Tuning a nanobody against a pyridoxamine 5'-phosphate oxidase N-terminal domain-containing protein

This site on the pyridoxamine 5'-phosphate oxidase N-terminal domain-containing protein mixes greasy and charged side chains across a helix, a strand and nearby loops. A binder must cover the nonpolar surface while compensating any polar groups it takes away from water. All structures and binding changes described here come from computation, and none has been checked by experiment.

Target sequence: MKDHVHKSGEKRHWRILNELPQDVLEAWCKPEKAINPVAIVATVDSDGYPRTAPFGSFRVVTPRLLRLISFRHHDTYKNLSRDGRVMVALVSPPDIAVSIRGHARIVREKMHTDERYAVVDIDVEEVKNDMVRTVAIESAITISAWEEFREWFNASLSEVEEM

Starting nanobody: QVQLQESGGGLVQAGGSLRLSCAVSGITVSSAGMYWYRQAPGKQRELVAIILKKGKTLYADSAKGRFTISRDNTKNTVYLQMDNLKPEDTAVYYCNANKNGDKYWGQGTQVTVSS

Residues are numbered sequentially along each chain, without an antibody numbering scheme. Each step edits the incumbent, the best design so far, and is judged against it.

Step 1. Leu52Asp + Tyr59Phe, both in CDR2, makes the nanobody far less likely to bind, by the model. Leu52 rests against the target's Leu25, Glu26 and Cys29, while Tyr59 only grazes its Val61 and Thr62. The variant has no reliable pose. A carboxylate beside Glu26 is a plausible cause, though the edits are not tested separately.

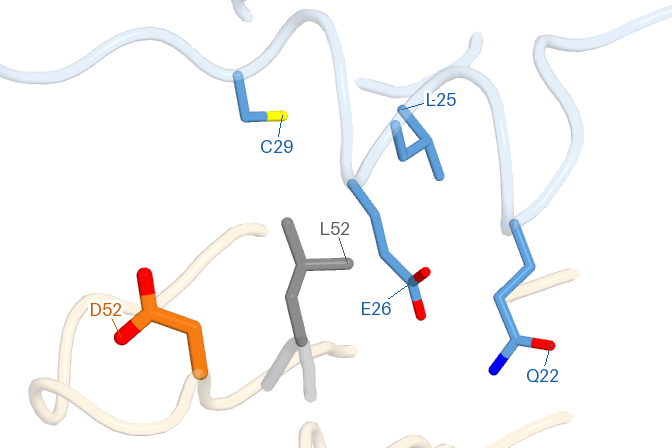
Leu52Asp near target Gln22, Leu25, Glu26 and Cys29, with the old side chain gray, the new one orange and target residues blue. Only one of the repeated predictions is pictured each time, with dashes for its possible hydrogen bonds; some don't hold up in repeat predictions, and the text doesn't count them.

Step 2. With Leu58Phe + Tyr59Glu, predicted affinity is much lower. Leu58 in CDR2 lies against the target's Cys29, and the model can no longer place the nanobody with confidence. The larger ring may not fit, or the new charge next door may be unwelcome.

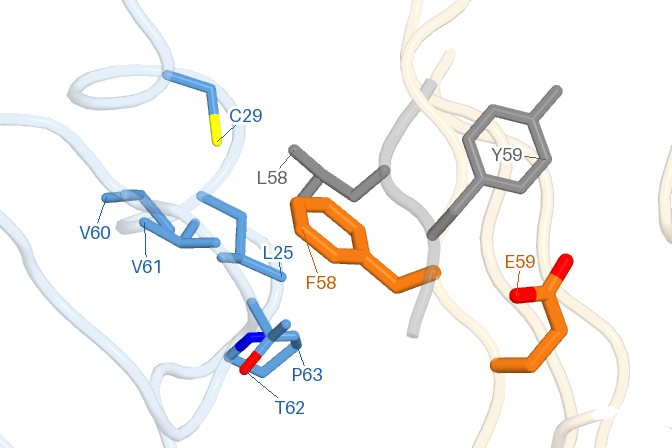
Leu58Phe + Tyr59Glu with target Leu25, Cys29 and Val60 to Pro63.

Step 3. Leu52Asn + Asn100Tyr underperforms badly in silico, and no dependable complex emerges. Asn100 in CDR3 has no lasting target contact to lose, so suspicion falls on position 52. Even an uncharged amide may be a poor cover for the target's Leu25 and Cys29.

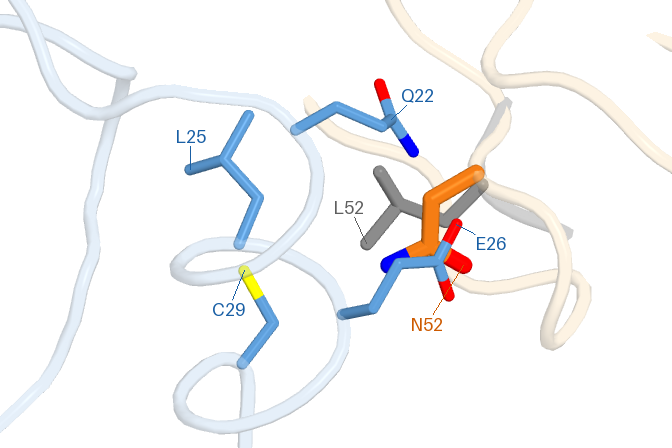
Leu52Asn overlaid on the earlier pose, near target Leu25, Glu26 and Cys29.

Step 4. Leu52Gln + Lys53Val gives far lower predicted affinity and an uncertain pose. Lys53 in CDR2 leans on the target's Glu26 and forms a backbone hydrogen bond with it. The pair removes a positive charge near that acid and again makes position 52 polar, and either could matter.

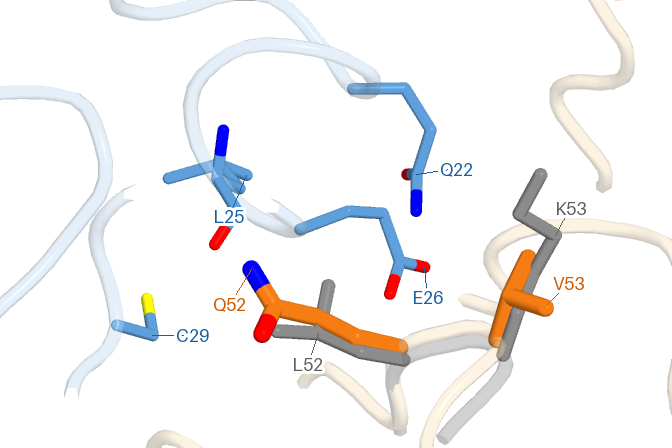
Leu52Gln + Lys53Val overlaid on the earlier pose, near target Leu25, Glu26 and Cys29.

Step 5. After Tyr35Ser + Leu52Tyr, the model finds binding much less likely and settles on no convincing pose. Tyr35 in CDR1 hydrogen-bonds to the target's Gln22, a reach that serine probably cannot match. Tyrosine at 52 may also crowd the target helix.

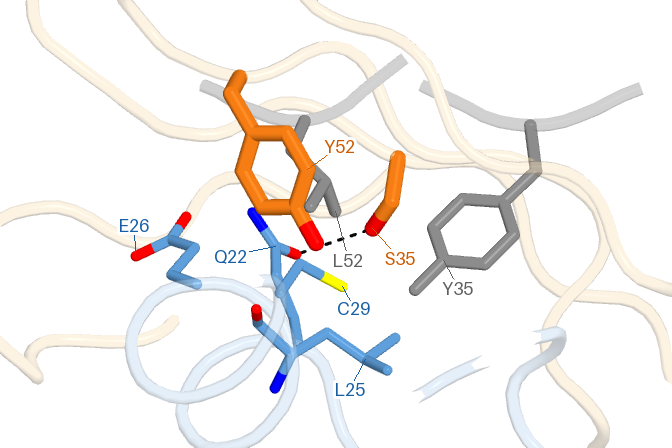
Tyr35Ser + Leu52Tyr with target Gln22, Leu25, Glu26 and Cys29.

Step 6. Tyr35Phe underperforms by a wide margin in silico, leaving the binding mode unresolved. Only a hydroxyl is removed, which suggests that its hydrogen bond to the target's Gln22 helps hold this design in place.

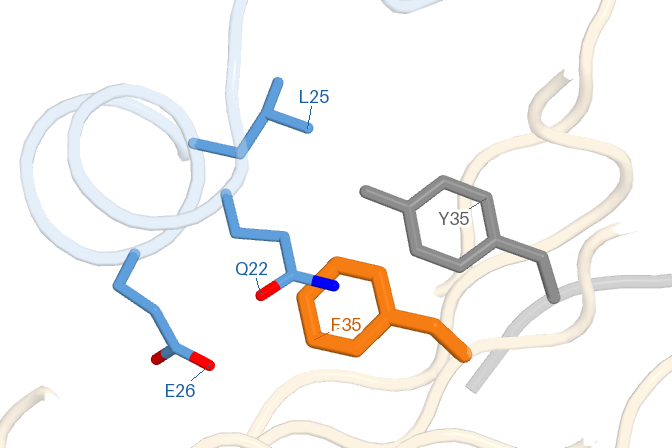
Tyr35Phe beside target Gln22, Leu25 and Glu26.

Step 7. Gly101Asn raises predicted affinity. This CDR3 glycine makes no persistent contact, whereas asparagine lies against the target's Arg12 and hydrogen-bonds to its backbone. A small amide seems to extend the interface onto a target loop. The variant becomes the incumbent.

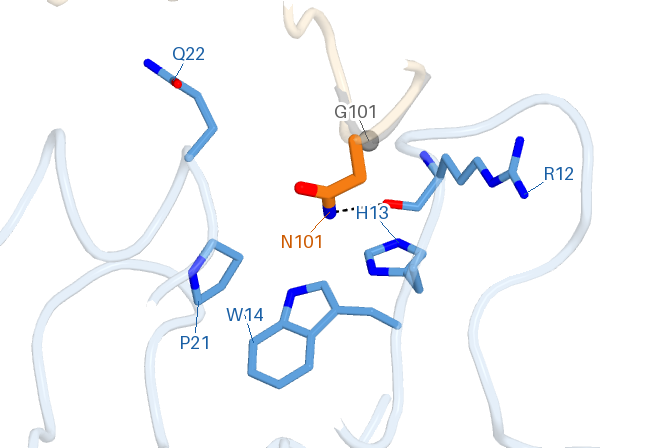
Gly101Asn with target Arg12, His13, Trp14, Pro21 and Gln22.

Step 8. Lys53Thr + Thr57Ala outperforms the incumbent in silico. Thr53 keeps the backbone hydrogen bond and close contact with the target's Glu26, and adds a hydrogen bond from its hydroxyl. Position 57, also in CDR2, has no consistent contact before or after. Thr53 is the likelier contributor, but it is not isolated, and both edits carry forward.

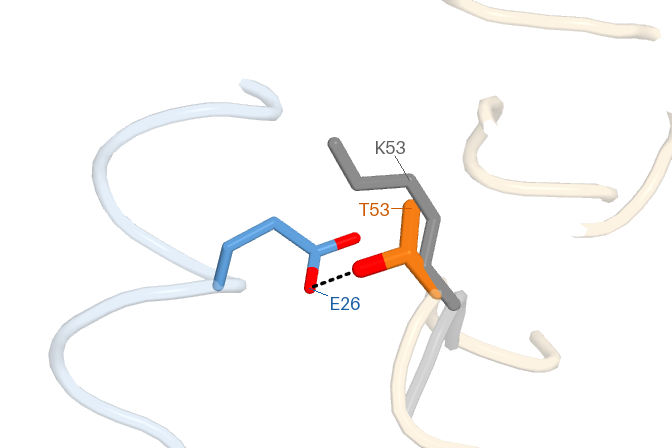
Lys53Thr beside target Glu26.

Step 9. Asn98Gln leaves predicted affinity about level. Either amide at this CDR3 position sits against the target's Gln22. Nearby, the binder's Asn100 loses a contact with target Lys11, and Asn101 stops resting on Arg12, at no evident net cost. The incumbent stays.

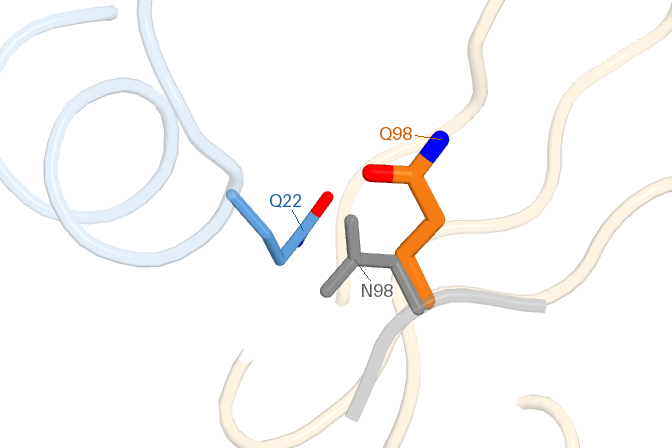
Asn98Gln beside target Gln22.

Step 10. Tyr35Leu is far less likely to bind, by the model, and yields no trustworthy pose. In the incumbent, Tyr35 both touches the target's Gln22 and hydrogen-bonds to it. Leucine, like phenylalanine, cannot supply that bond.

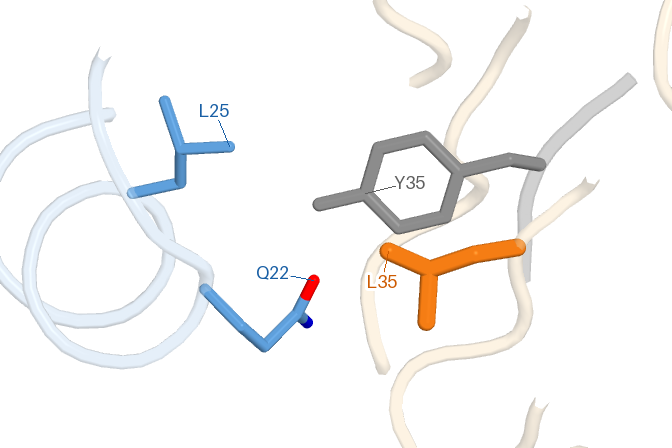
Tyr35Leu near target Gln22 and Leu25.

Step 11. Lys54Gly lowers predicted affinity. Both residues only brush the target's Glu26, so the contacts do not explain the drop. Lost attraction to the acid or a floppier CDR2 could be responsible.

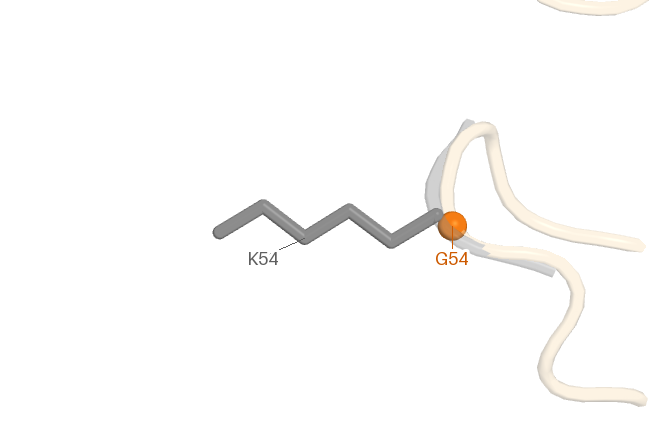
Lys54Gly, with no target residue close enough to be drawn.

Step 12. Asn101Lys underperforms in silico. Lysine gives up the contact with the target's Arg12 and forms a salt bridge with its Asp23. An exposed ion pair competes with water, and this one may not repay the loss, especially with the target's basic Lys11 and Arg12 nearby.

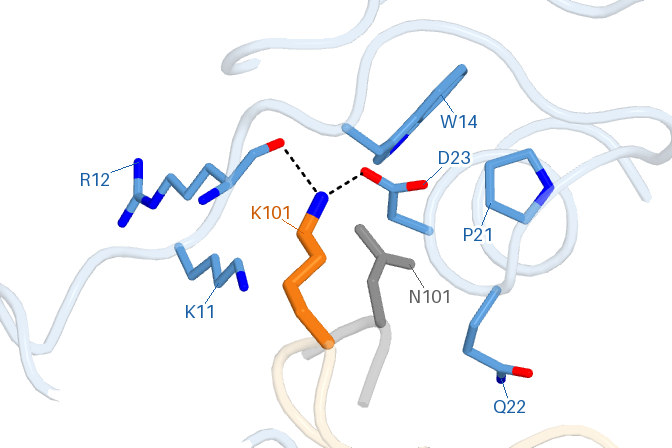
Asn101Lys with target Lys11, Arg12, Gln22 and Asp23.

Step 13. For Gly33Asn + Ile50Leu, predicted affinity falls sharply and the pose becomes unreliable. Gly33 in CDR1 skims the target's Gln22 and Glu26, and Ile50 in CDR2 rests on its Pro63. Asparagine may be too large for the gap, or leucine's different branching may spoil the fit against the proline.

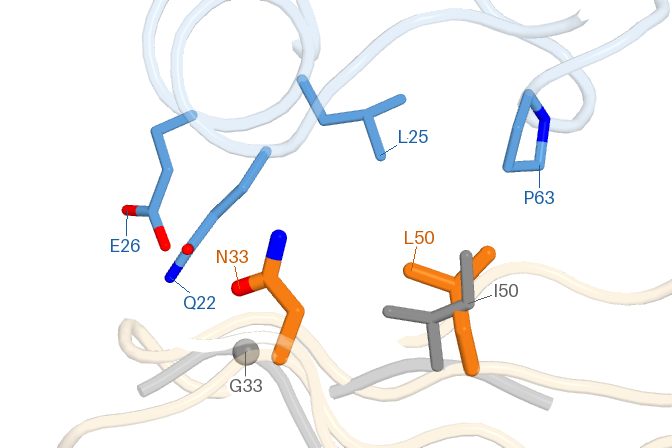
Gly33Asn + Ile50Leu with target Gln22, Leu25, Glu26 and Pro63.

Step 14. Gly33Ala + Asn98Gln is more likely to bind, by the model. Ala33 still only skims the target's Gln22 and Glu26, and Gln98 stays against Gln22, but the surroundings rearrange. The binder's Asn101 leaves Arg12 to lie against Asp23 and form a backbone hydrogen bond with Gln22, while Tyr35 loses its hold on Gln22. Since Asn98Gln alone is neutral, the gain appears to need Ala33, alone or together with Gln98. Both edits join the incumbent.

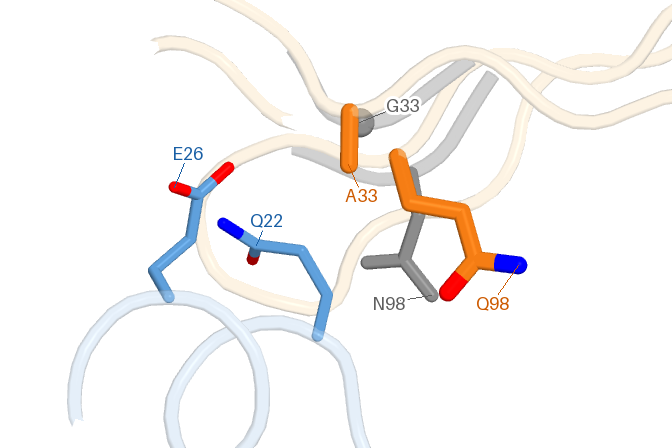
Gly33Ala + Asn98Gln with target Gln22 and Glu26.

Step 15. With Asn101Val, predicted affinity is lower. Asparagine's hydrogen bonds to the target's Gln22 and Asp23 give way to valine's contacts with Arg12 and His13. The binder's Asp102 also loses a salt bridge to Arg12, while Ala33 settles against Gln22. The new contacts apparently do not make up for the polar bonds lost.

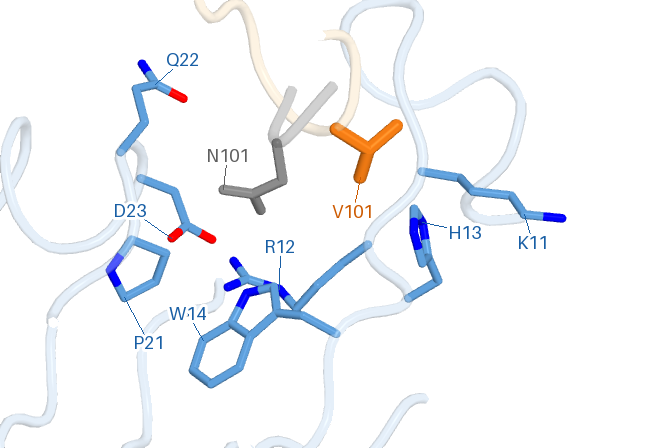
Asn101Val with target Arg12, His13, Gln22 and Asp23.

Step 16. Ile50Thr + Leu52Ser heavily underperforms in silico, with no credible pose. Both edits replace a hydrophobic side chain with a smaller polar one, probably leaving the target's Pro63, Leu25 and Cys29 poorly covered.

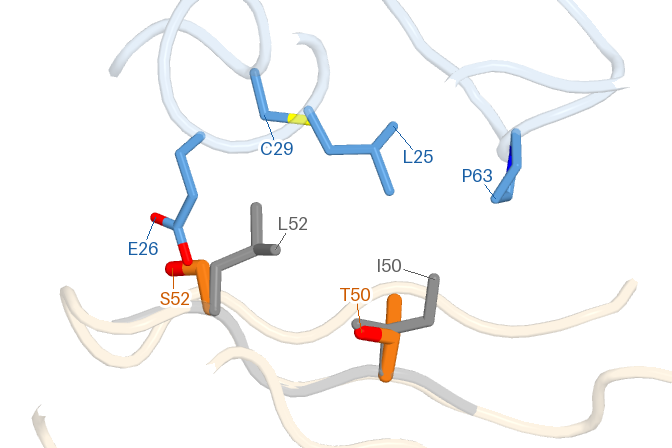
Ile50Thr + Leu52Ser overlaid on the earlier pose, with target Leu25, Glu26, Cys29 and Pro63.

Step 17. Leu52Phe + Leu58Ile is much less likely to bind, by the model. Phe52 still meets the target's Leu25, Glu26 and Cys29, and Ile58 still meets Cys29. The unchanged partners do not account for the decline, which hints that shape matters here as well as hydrophobicity.

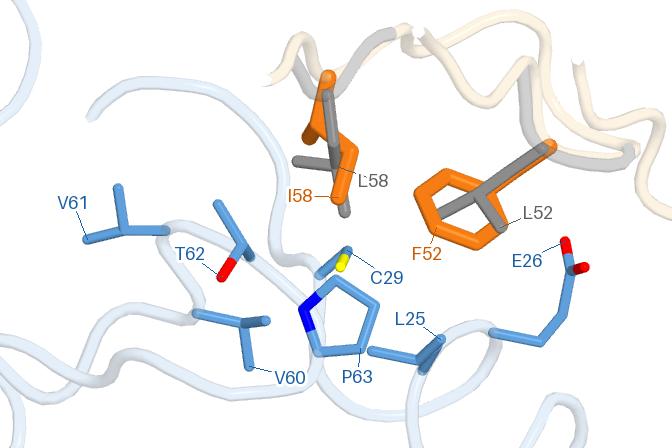
Leu52Phe + Leu58Ile with target Leu25, Glu26, Cys29 and Val60 to Pro63.

The best design overall comes from step 14 and carries Gly33Ala + Lys53Thr + Thr57Ala + Asn98Gln + Gly101Asn. It far outperforms the starting nanobody in silico, and its interface is predicted with confidence.

Final nanobody: QVQLQESGGGLVQAGGSLRLSCAVSGITVSSAAMYWYRQAPGKQRELVAIILTKGKALYADSAKGRFTISRDNTKNTVYLQMDNLKPEDTAVYYCNAQKNNDKYWGQGTQVTVSS

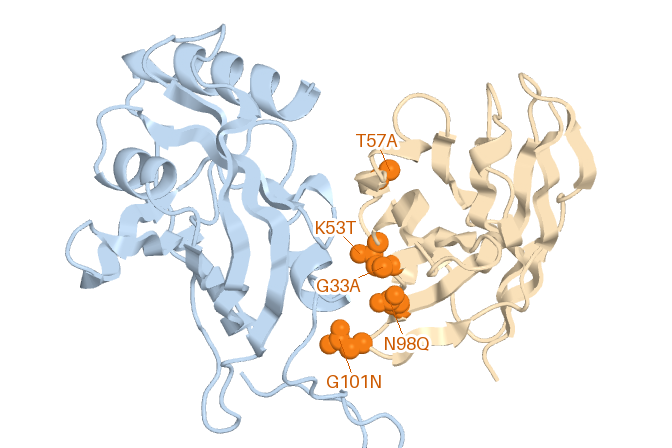
The whole final complex, with the target pale blue, the binder pale orange and side chains that differ from the start as orange spheres.

The predictions favor a binder with an aliphatic center. Its Leu52 covers the target's Leu25, Glu26 and Cys29, its Leu58 and Lys56 flank Cys29, and its Leu47 and Ile50 meet Pro63. Lys56 also bonds to the backbone of target Lys30. Polar or aromatic replacements at 52 and changes at 50 or 58 look best avoided, although each was tried only alongside another edit.

Around that center, the model favors neutral hydrogen-bonding side chains: Thr53 facing the target's Glu26, and Asn101, rather than glycine, lysine or valine, facing its Gln22 and Asp23. The binder's Gln98 and Asn100 also engage Gln22, Asp102 pairs with target Arg12, and alanine suits position 33 alongside Gln98. Lys54 is worth keeping despite its slight contact. So is Tyr35, since every replacement tried fares far worse in silico, though all were tested before its bond to Gln22 was lost.